Target, UPF0311 protein AWL63_04665, a bacterial protein: MTDSSVPTLDFVFSIRVAVSAPVETGLVDGHRRRCIPITGGSVDGPRLHGVVMPLGADWQTIDSDGVTELDARYAIMAHDGTIIEVRNRGVRVAAPEVSDRLARGEPVDPALYYFRTAPRFTVAAGPHDWLRRTLFVGAGLRRPDHVLISIYAVG

Starting binder, a 66-residue minibinder: MSKKLDELIEALENRDFDKVKELYPELLEVMKEKGYGVAFETFYDMLKKTGNVEPFIKILKFLKSR

This is the structural model for those sequences.
Amino acid sequence: MTDSSVPTLDFVFSIRVAVSAPVETGLVDGHRRRCIPITGGSVDGPRLHGVVMPLGADWQTIDSDGVTELDARYAIMAHDGTIIEVRNRGVRVAAPEVSDRLARGEPVDPALYYFRTAPRFTVAAGPHDWLRRTLFVGAGLRRPDHVLISIYAVG
Amino acid sequence: MSKKLDELIEALENRDFDKVKELYPELLEVMKEKGYGVAFETFYDMLKKTGNVEPFIKILKFLKSR
């Protein structure tokens, strides 16, 4: 049934990214900027198991119109010890008042926001090399102390 | 703290899981104070699930060098 002109999405793994309190870096050209340190987490799914390394951060730009740009750079360690670099850029979009609640770390119904990413992975040759050879889409859920990102391979 | 971390690494290298379990609670509290508590817990959970010591050794050596 797959039409080669219409890409597919196949779930491959989830990343649970644990975070600490945001560090506000200030207004830059009228845009609020902040850094959210990454403190750990887990990776689980049919194609990958591992942990999130306690390094890196999500650098965010929060606009007054409810758009938040996400730019996370970090690493995961697969269960076999392989380190995989992650660059995960995306957007989170909500009504401005909902965006303010999200920024304050308040629980928010996922139906009230759009949270999608386009992660890229860098890894050495070996069993995880498919990550370099595939494009991905991420679907995010923001919790007060972590972000859950479901990763889908684009077929 | 460096000495206790070395003991944990050695216990993992020797696959002495009783010693690992013994050392874990104190080191967890130290790691929490340094901001690495979540990572430390997650690697320990992965060790318990998989039995593979290498990821935990790797992260501990990384944390030690910081």

The binding site on the target is mostly strand: A18, T39, G40, G41, S42, D44, G50, V51, V52, M77, A78 and G81. Loop residues M53, P54, L55, H79 and D80 complete it. The surface is largely nonpolar and rich in glycine, with a few polar or charged points such as D44, H79 and D80.

The starting binder meets this site mainly with helices 3 and 4 and the loop between them. On helix 3, Y36 and A39 rest against target P54, V38 against A18 and G40, T42 and F43 against V51, and M46 against G50, V51 and H79. F43 also reaches M77. The loop residue N52 hydrogen-bonds to the backbone of target H79. On helix 4, K58 contacts M77 and hydrogen-bonds to the backbone of G81, I59 covers M53 and P54, and F62 covers L55.

Every structure and every binding effect described here is computed, not measured in an experiment. Each trial is compared with the working design, meaning the best design so far.

Trial 1: L63N

The edit is L to N at position 63, on helix 4. It is computed to be unfavorable, and the working design stays as it is. L63 only grazes target P54, at the edge of the interface. N63 has no reliably modelled position there. A likely reason is that a polar amide is a poorer partner for proline than a nonpolar leucine side chain.

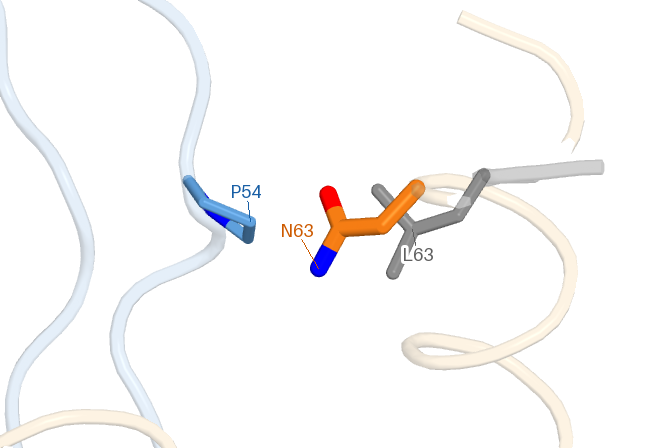
L63N on the binder, drawn with target residue P54; the old side chain is gray, the new one orange and the target blue. Dashes in these pictures mark polar contacts in a single prediction; the discussion ignores those that don't recur across predictions.

Trial 2: T42S

The edit is T to S at position 42, in the middle of helix 3. Computed binding goes up, and S42 is carried into the working design. Both T42 and S42 contact target V51, so the direct packing survives the loss of a methyl group. Elsewhere, binder K49 now forms a salt bridge with target D44. That pairing of opposite charges may contribute to the gain, though the model does not show that it is the cause.

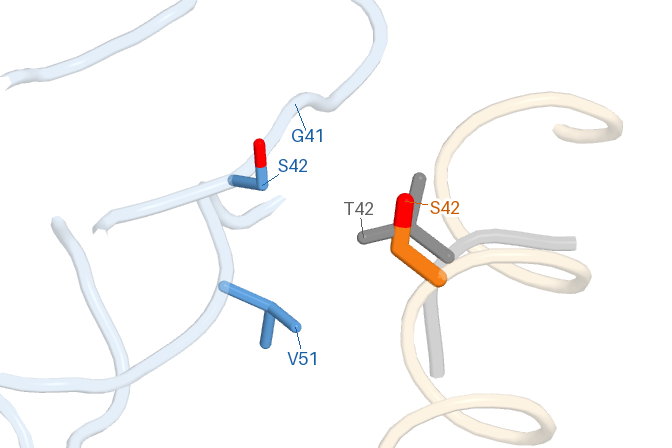
T42S on the binder, with target residues G41, S42 and V51.

Trial 3: P55K

The edit is P to K at position 55, near the start of helix 4. It is predicted to destabilize the complex by a large margin, so P55 is kept. In the working design P55 sits against target G81. K55 has no dependable placement in the model, and that contact disappears. The long, charged lysine side chain probably suits this close, mostly nonpolar contact less well than compact proline.

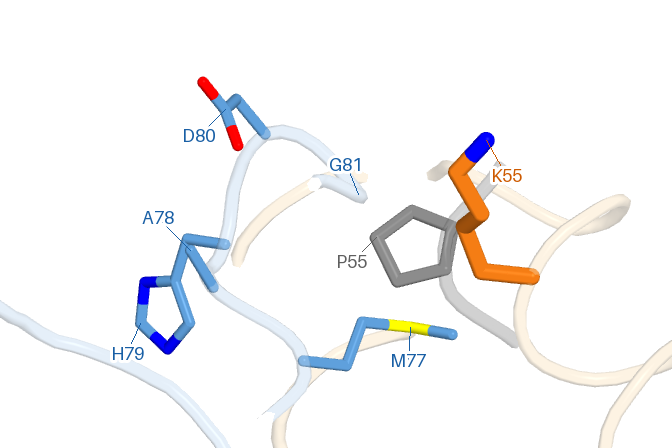
P55K on the binder, with target residues M77, A78, H79, D80 and G81.

Trial 4: F62H

The edit is F to H at position 62, on helix 4. Predicted affinity decreases, and F62 remains. The phenylalanine ring lies against target L55, while H62 makes only slight contact with the same residue. Binder T50 gains a contact with target H79, but the overall prediction still falls. The simplest inference is that histidine, smaller and more polar, covers leucine less well.

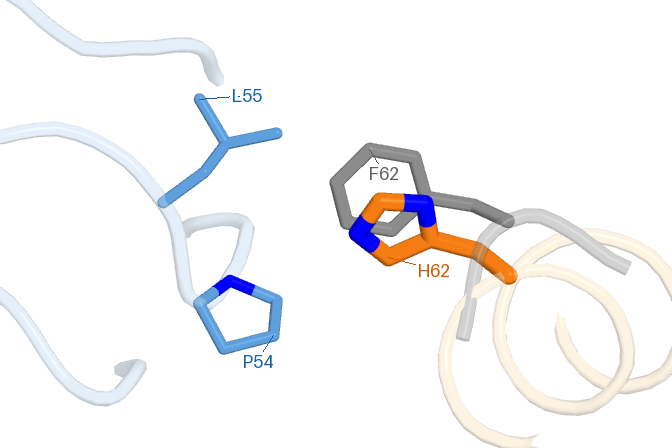
F62H on the binder, with target residues P54 and L55.

Trial 5: K19R

The edit is K to R at position 19, on helix 2. Its computed effect is neutral, and the working design keeps K19. Neither side chain has a lasting contact with the target, and both carry a positive charge, so little change is unsurprising. The salt bridge between binder K49 and target D44 is absent from this model, yet computed binding holds roughly level.

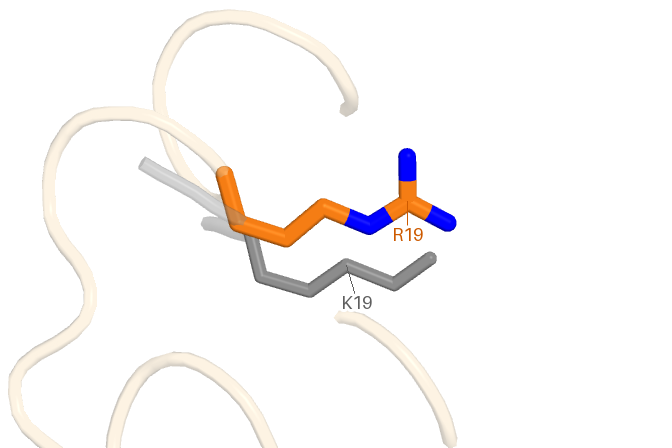
K19R on the binder, at a position with no target residue close enough to draw.

Trial 6: K58I

The edit is K to I at position 58, on helix 4. Predicted affinity stays about the same, and K58 is retained. K58 touches target M77 and I83 and hydrogen-bonds to the backbone of G81; I58 keeps only the contact with M77. Around it, binder T50 gains contact with H79 and P55 shifts from G81 to M77, while the K49 salt bridge with D44 is lost. These gains and losses may offset one another, since isoleucine can still offer a nonpolar surface to M77.

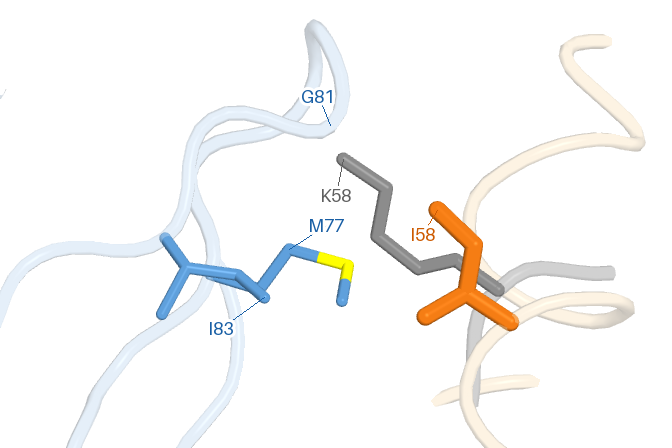
K58I on the binder, with target residues M77, G81 and I83.

Trial 7: F43Y

The edit is F to Y at position 43, on helix 3. It is computed to be unfavorable, and F43 stays. F43 contacts target V51 and M77. Y43 still covers V51 and adds a hydrogen bond to the backbone of V52, but it no longer reaches M77, and binder V38 loses its contact with G40. The added hydrogen bond evidently does not rescue the prediction; beyond that, the mixed contacts leave the cause open.

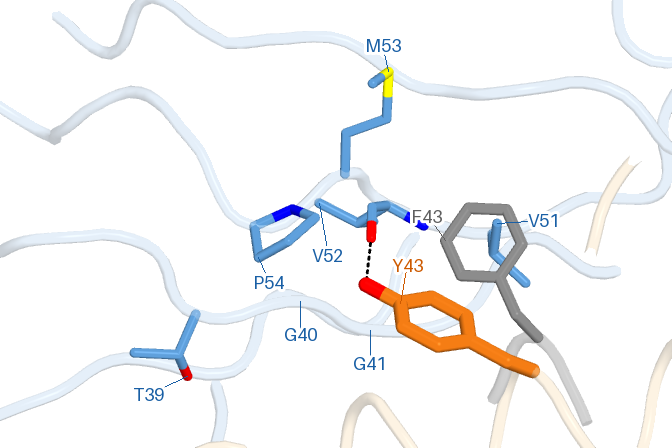
F43Y on the binder, with target residues T39, G40, G41, V51, V52, M53 and P54.

Trial 8: R66Q

The edit is R to Q at position 66, the last residue of the binder. Computed binding is essentially unchanged, and R66 is kept. R66 hydrogen-bonds to the backbone of target P54, whereas Q66 has no steady contact with the target. The K49 salt bridge with D44 also drops out. Losing both without a clear penalty suggests that neither polar contact is decisive in this prediction.

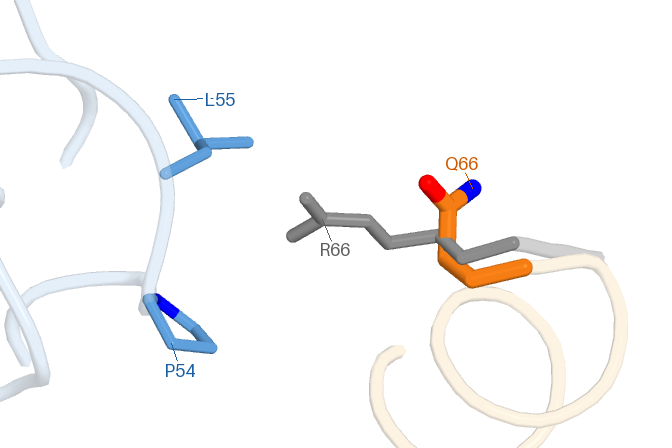
R66Q on the binder, with target residues P54 and L55.

Trial 9: A39S and K58M

Two edits are made together: A to S at position 39, on helix 3, and K to M at position 58, on helix 4. The pair is predicted to destabilize the complex, and neither edit is kept. A39 rests on target P54, while K58 touches M77 and I83 and hydrogen-bonds to the backbone of G81. Neither S39 nor M58 settles into a trustworthy position. K58I is nearly neutral in trial 6, but that does not isolate M58 or place the blame on S39.

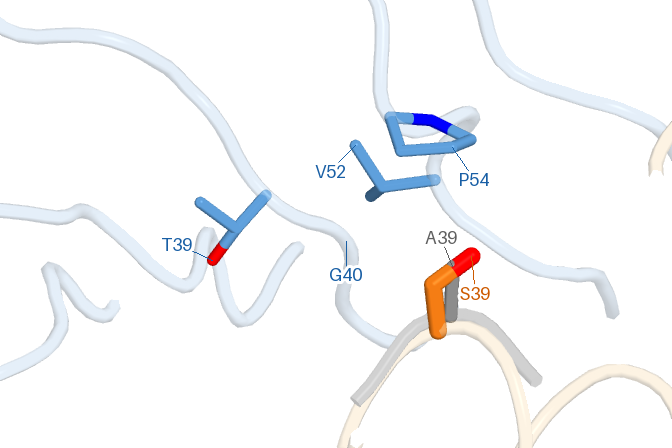
The A39S site on the binder, from the trial that pairs it with K58M, with target residues T39, G40, V52 and P54.

Trial 10: F43V and M46L

Two edits on helix 3 are made together: F to V at position 43 and M to L at position 46. Computed binding goes up by a large margin, and both enter the working design. V43 makes only a faint contact with target V51 and gives up M77, while L46 keeps all of M46's contacts, with G50, V51 and H79. On helix 4, P55 now meets M77 and H79, and I59 meets M77. Perhaps the smaller valine lets helix 4 cover M77 instead, but the two edits are not tested separately, so their shares of the gain are unknown.

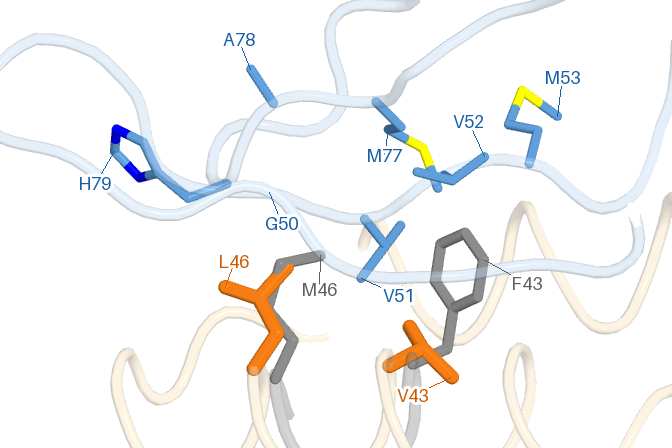
F43V and M46L on the binder, with target residues G50, V51, V52, M53, M77, A78 and H79.

Trial 11: I59M

The edit is I to M at position 59, on helix 4. It is predicted to stabilize the complex, and M59 joins the working design. I59 contacts target M53 and M77; M59 keeps both and adds P54. Binder F62 also gains a contact with M53. Methionine's longer, flexible and nonpolar side chain plausibly helps it span these three neighbors.

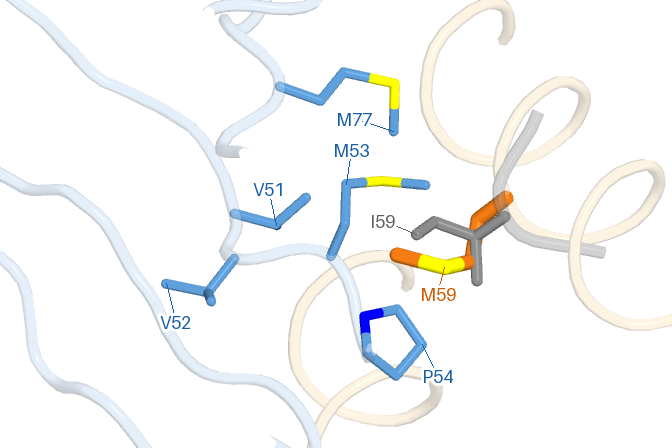
I59M on the binder, with target residues V51, V52, M53, P54 and M77.

Trial 12: E41K and V43S

Two edits on helix 3 are made together: E to K at position 41 and V to S at position 43. The pair leaves predicted affinity about where it is, and the working design keeps E41 and V43. Residue 41 has no steady target contact with either side chain, and both V43 and S43 only brush target V51. Binder K58 loses its packing against G81, with no clear cost. With so little contact at either site, a small effect is reasonable, although opposing effects cannot be excluded.

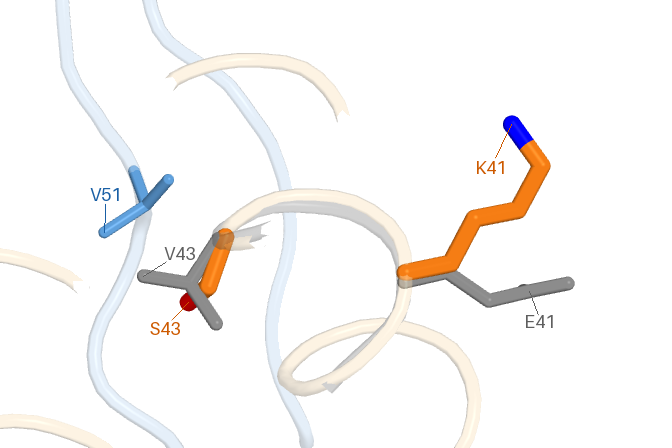
E41K and V43S on the binder, with target residue V51.

Trial 13: P55V

The edit is P to V at position 55, on helix 4. Predicted affinity decreases, and P55 is retained. Both P55 and V55 contact target M77 and H79, so the listed contacts do not explain the drop. Valine is also small and nonpolar, which means that size and polarity alone do not account for the preference for proline.

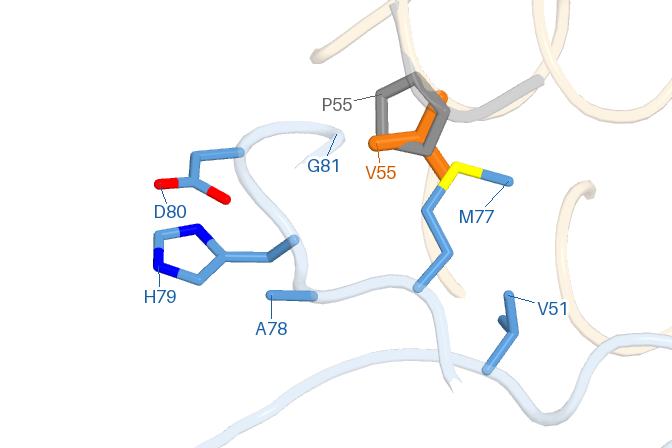
P55V on the binder, with target residues V51, M77, A78, H79, D80 and G81.

Trial 14: E54Y and P55W

Two neighboring edits on helix 4 are made together: E to Y at position 54 and P to W at position 55. They are computed to be strongly unfavorable, and both original residues stay. E54 just reaches target D80, and P55 covers M77 and H79. Neither Y54 nor W55 has a reliable modelled position. Two bulky aromatic rings may be too large for this stretch, but the trial cannot say which does more harm.

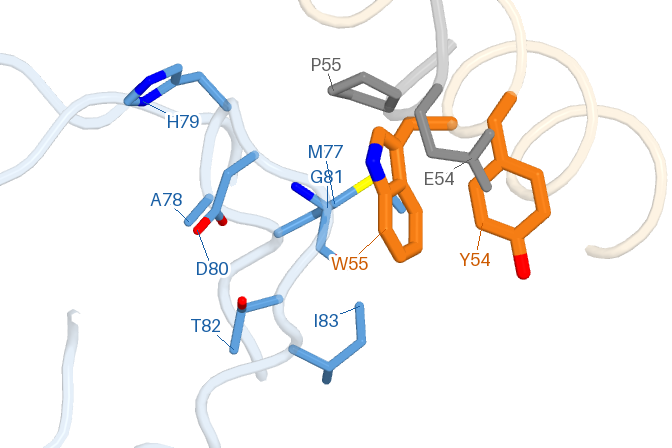
E54Y and P55W on the binder, with target residues M77, A78, H79, D80, G81, T82 and I83.

Trial 15: L60G

The edit is L to G at position 60, on helix 4. Its effect on computed binding is close to nil, and L60 remains. Neither residue has a steady contact with the target, which fits the flat result. Glycine generally makes helices more flexible, so a neutral binding prediction does not show that the binder's fold is equally secure.

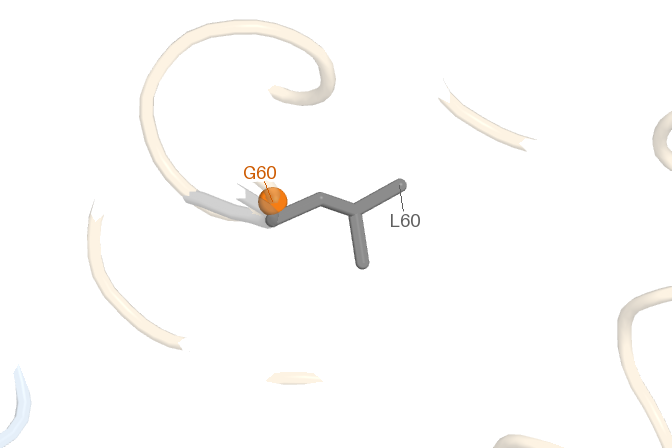
L60G on the binder, at a position with no target residue close enough to draw.

Trial 16: G51K

The edit is G to K at position 51, in the loop between helices 3 and 4. Computed binding barely moves, and the working design keeps G51. Neither glycine nor lysine makes a steady contact with the target. The added positive charge therefore finds no evident partner in the model.

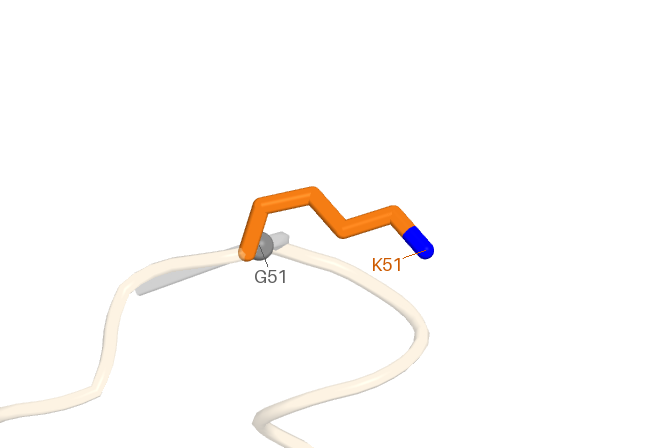
G51K on the binder, at a position with no target residue close enough to draw.

The final design

The best design overall is the one reached in trial 11, carrying T42S, F43V, M46L and I59M. Its predicted affinity is far higher than that of the starting binder.

Final binder: MSKKLDELIEALENRDFDKVKELYPELLEVMKEKGYGVAFESVYDLLKKTGNVEPFIKMLKFLKSR

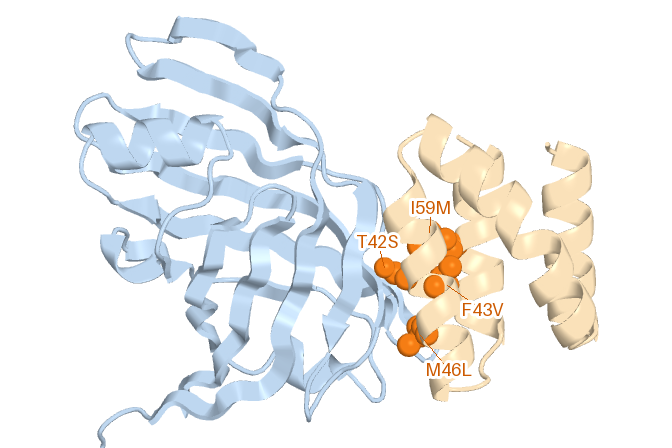
The whole final complex, with the target pale blue, the binder pale orange and the side chains changed from the start shown as orange spheres.

What this target wants from a binder

The predictions favor a largely nonpolar face built from helices 3 and 4. On helix 4, position 59 favors a long, flexible nonpolar side chain: M59 spans target M53, P54 and M77. Position 62 favors the aromatic F over H beside M53, P54 and L55, and position 63 favors L over N near P54. Position 55 favors proline against M77 and H79. Lysine and valine both score worse there, and tryptophan does so alongside E54Y, though the contacts do not explain valine's loss.

On helix 3, S42 is preferred to T42 beside V51 and G41. The pair V43 and L46 is strongly favored over F43 and M46, but only as a pair. Y43 is best avoided, while S43 appears tolerable when combined with K41. A39 sits well on P54, and the case against S39 remains uncertain because it is tested only with M58.

Polar contacts look secondary. K49 can pair with D44, R66 with the backbone of P54 and K58 with the backbone of G81, yet models lacking one or two of these can hold level. N52 also hydrogen-bonds to the backbone of H79, but no trial tests it. The main things to avoid are a charged or bulky side chain at position 55 and polar replacements at positions 62 and 63.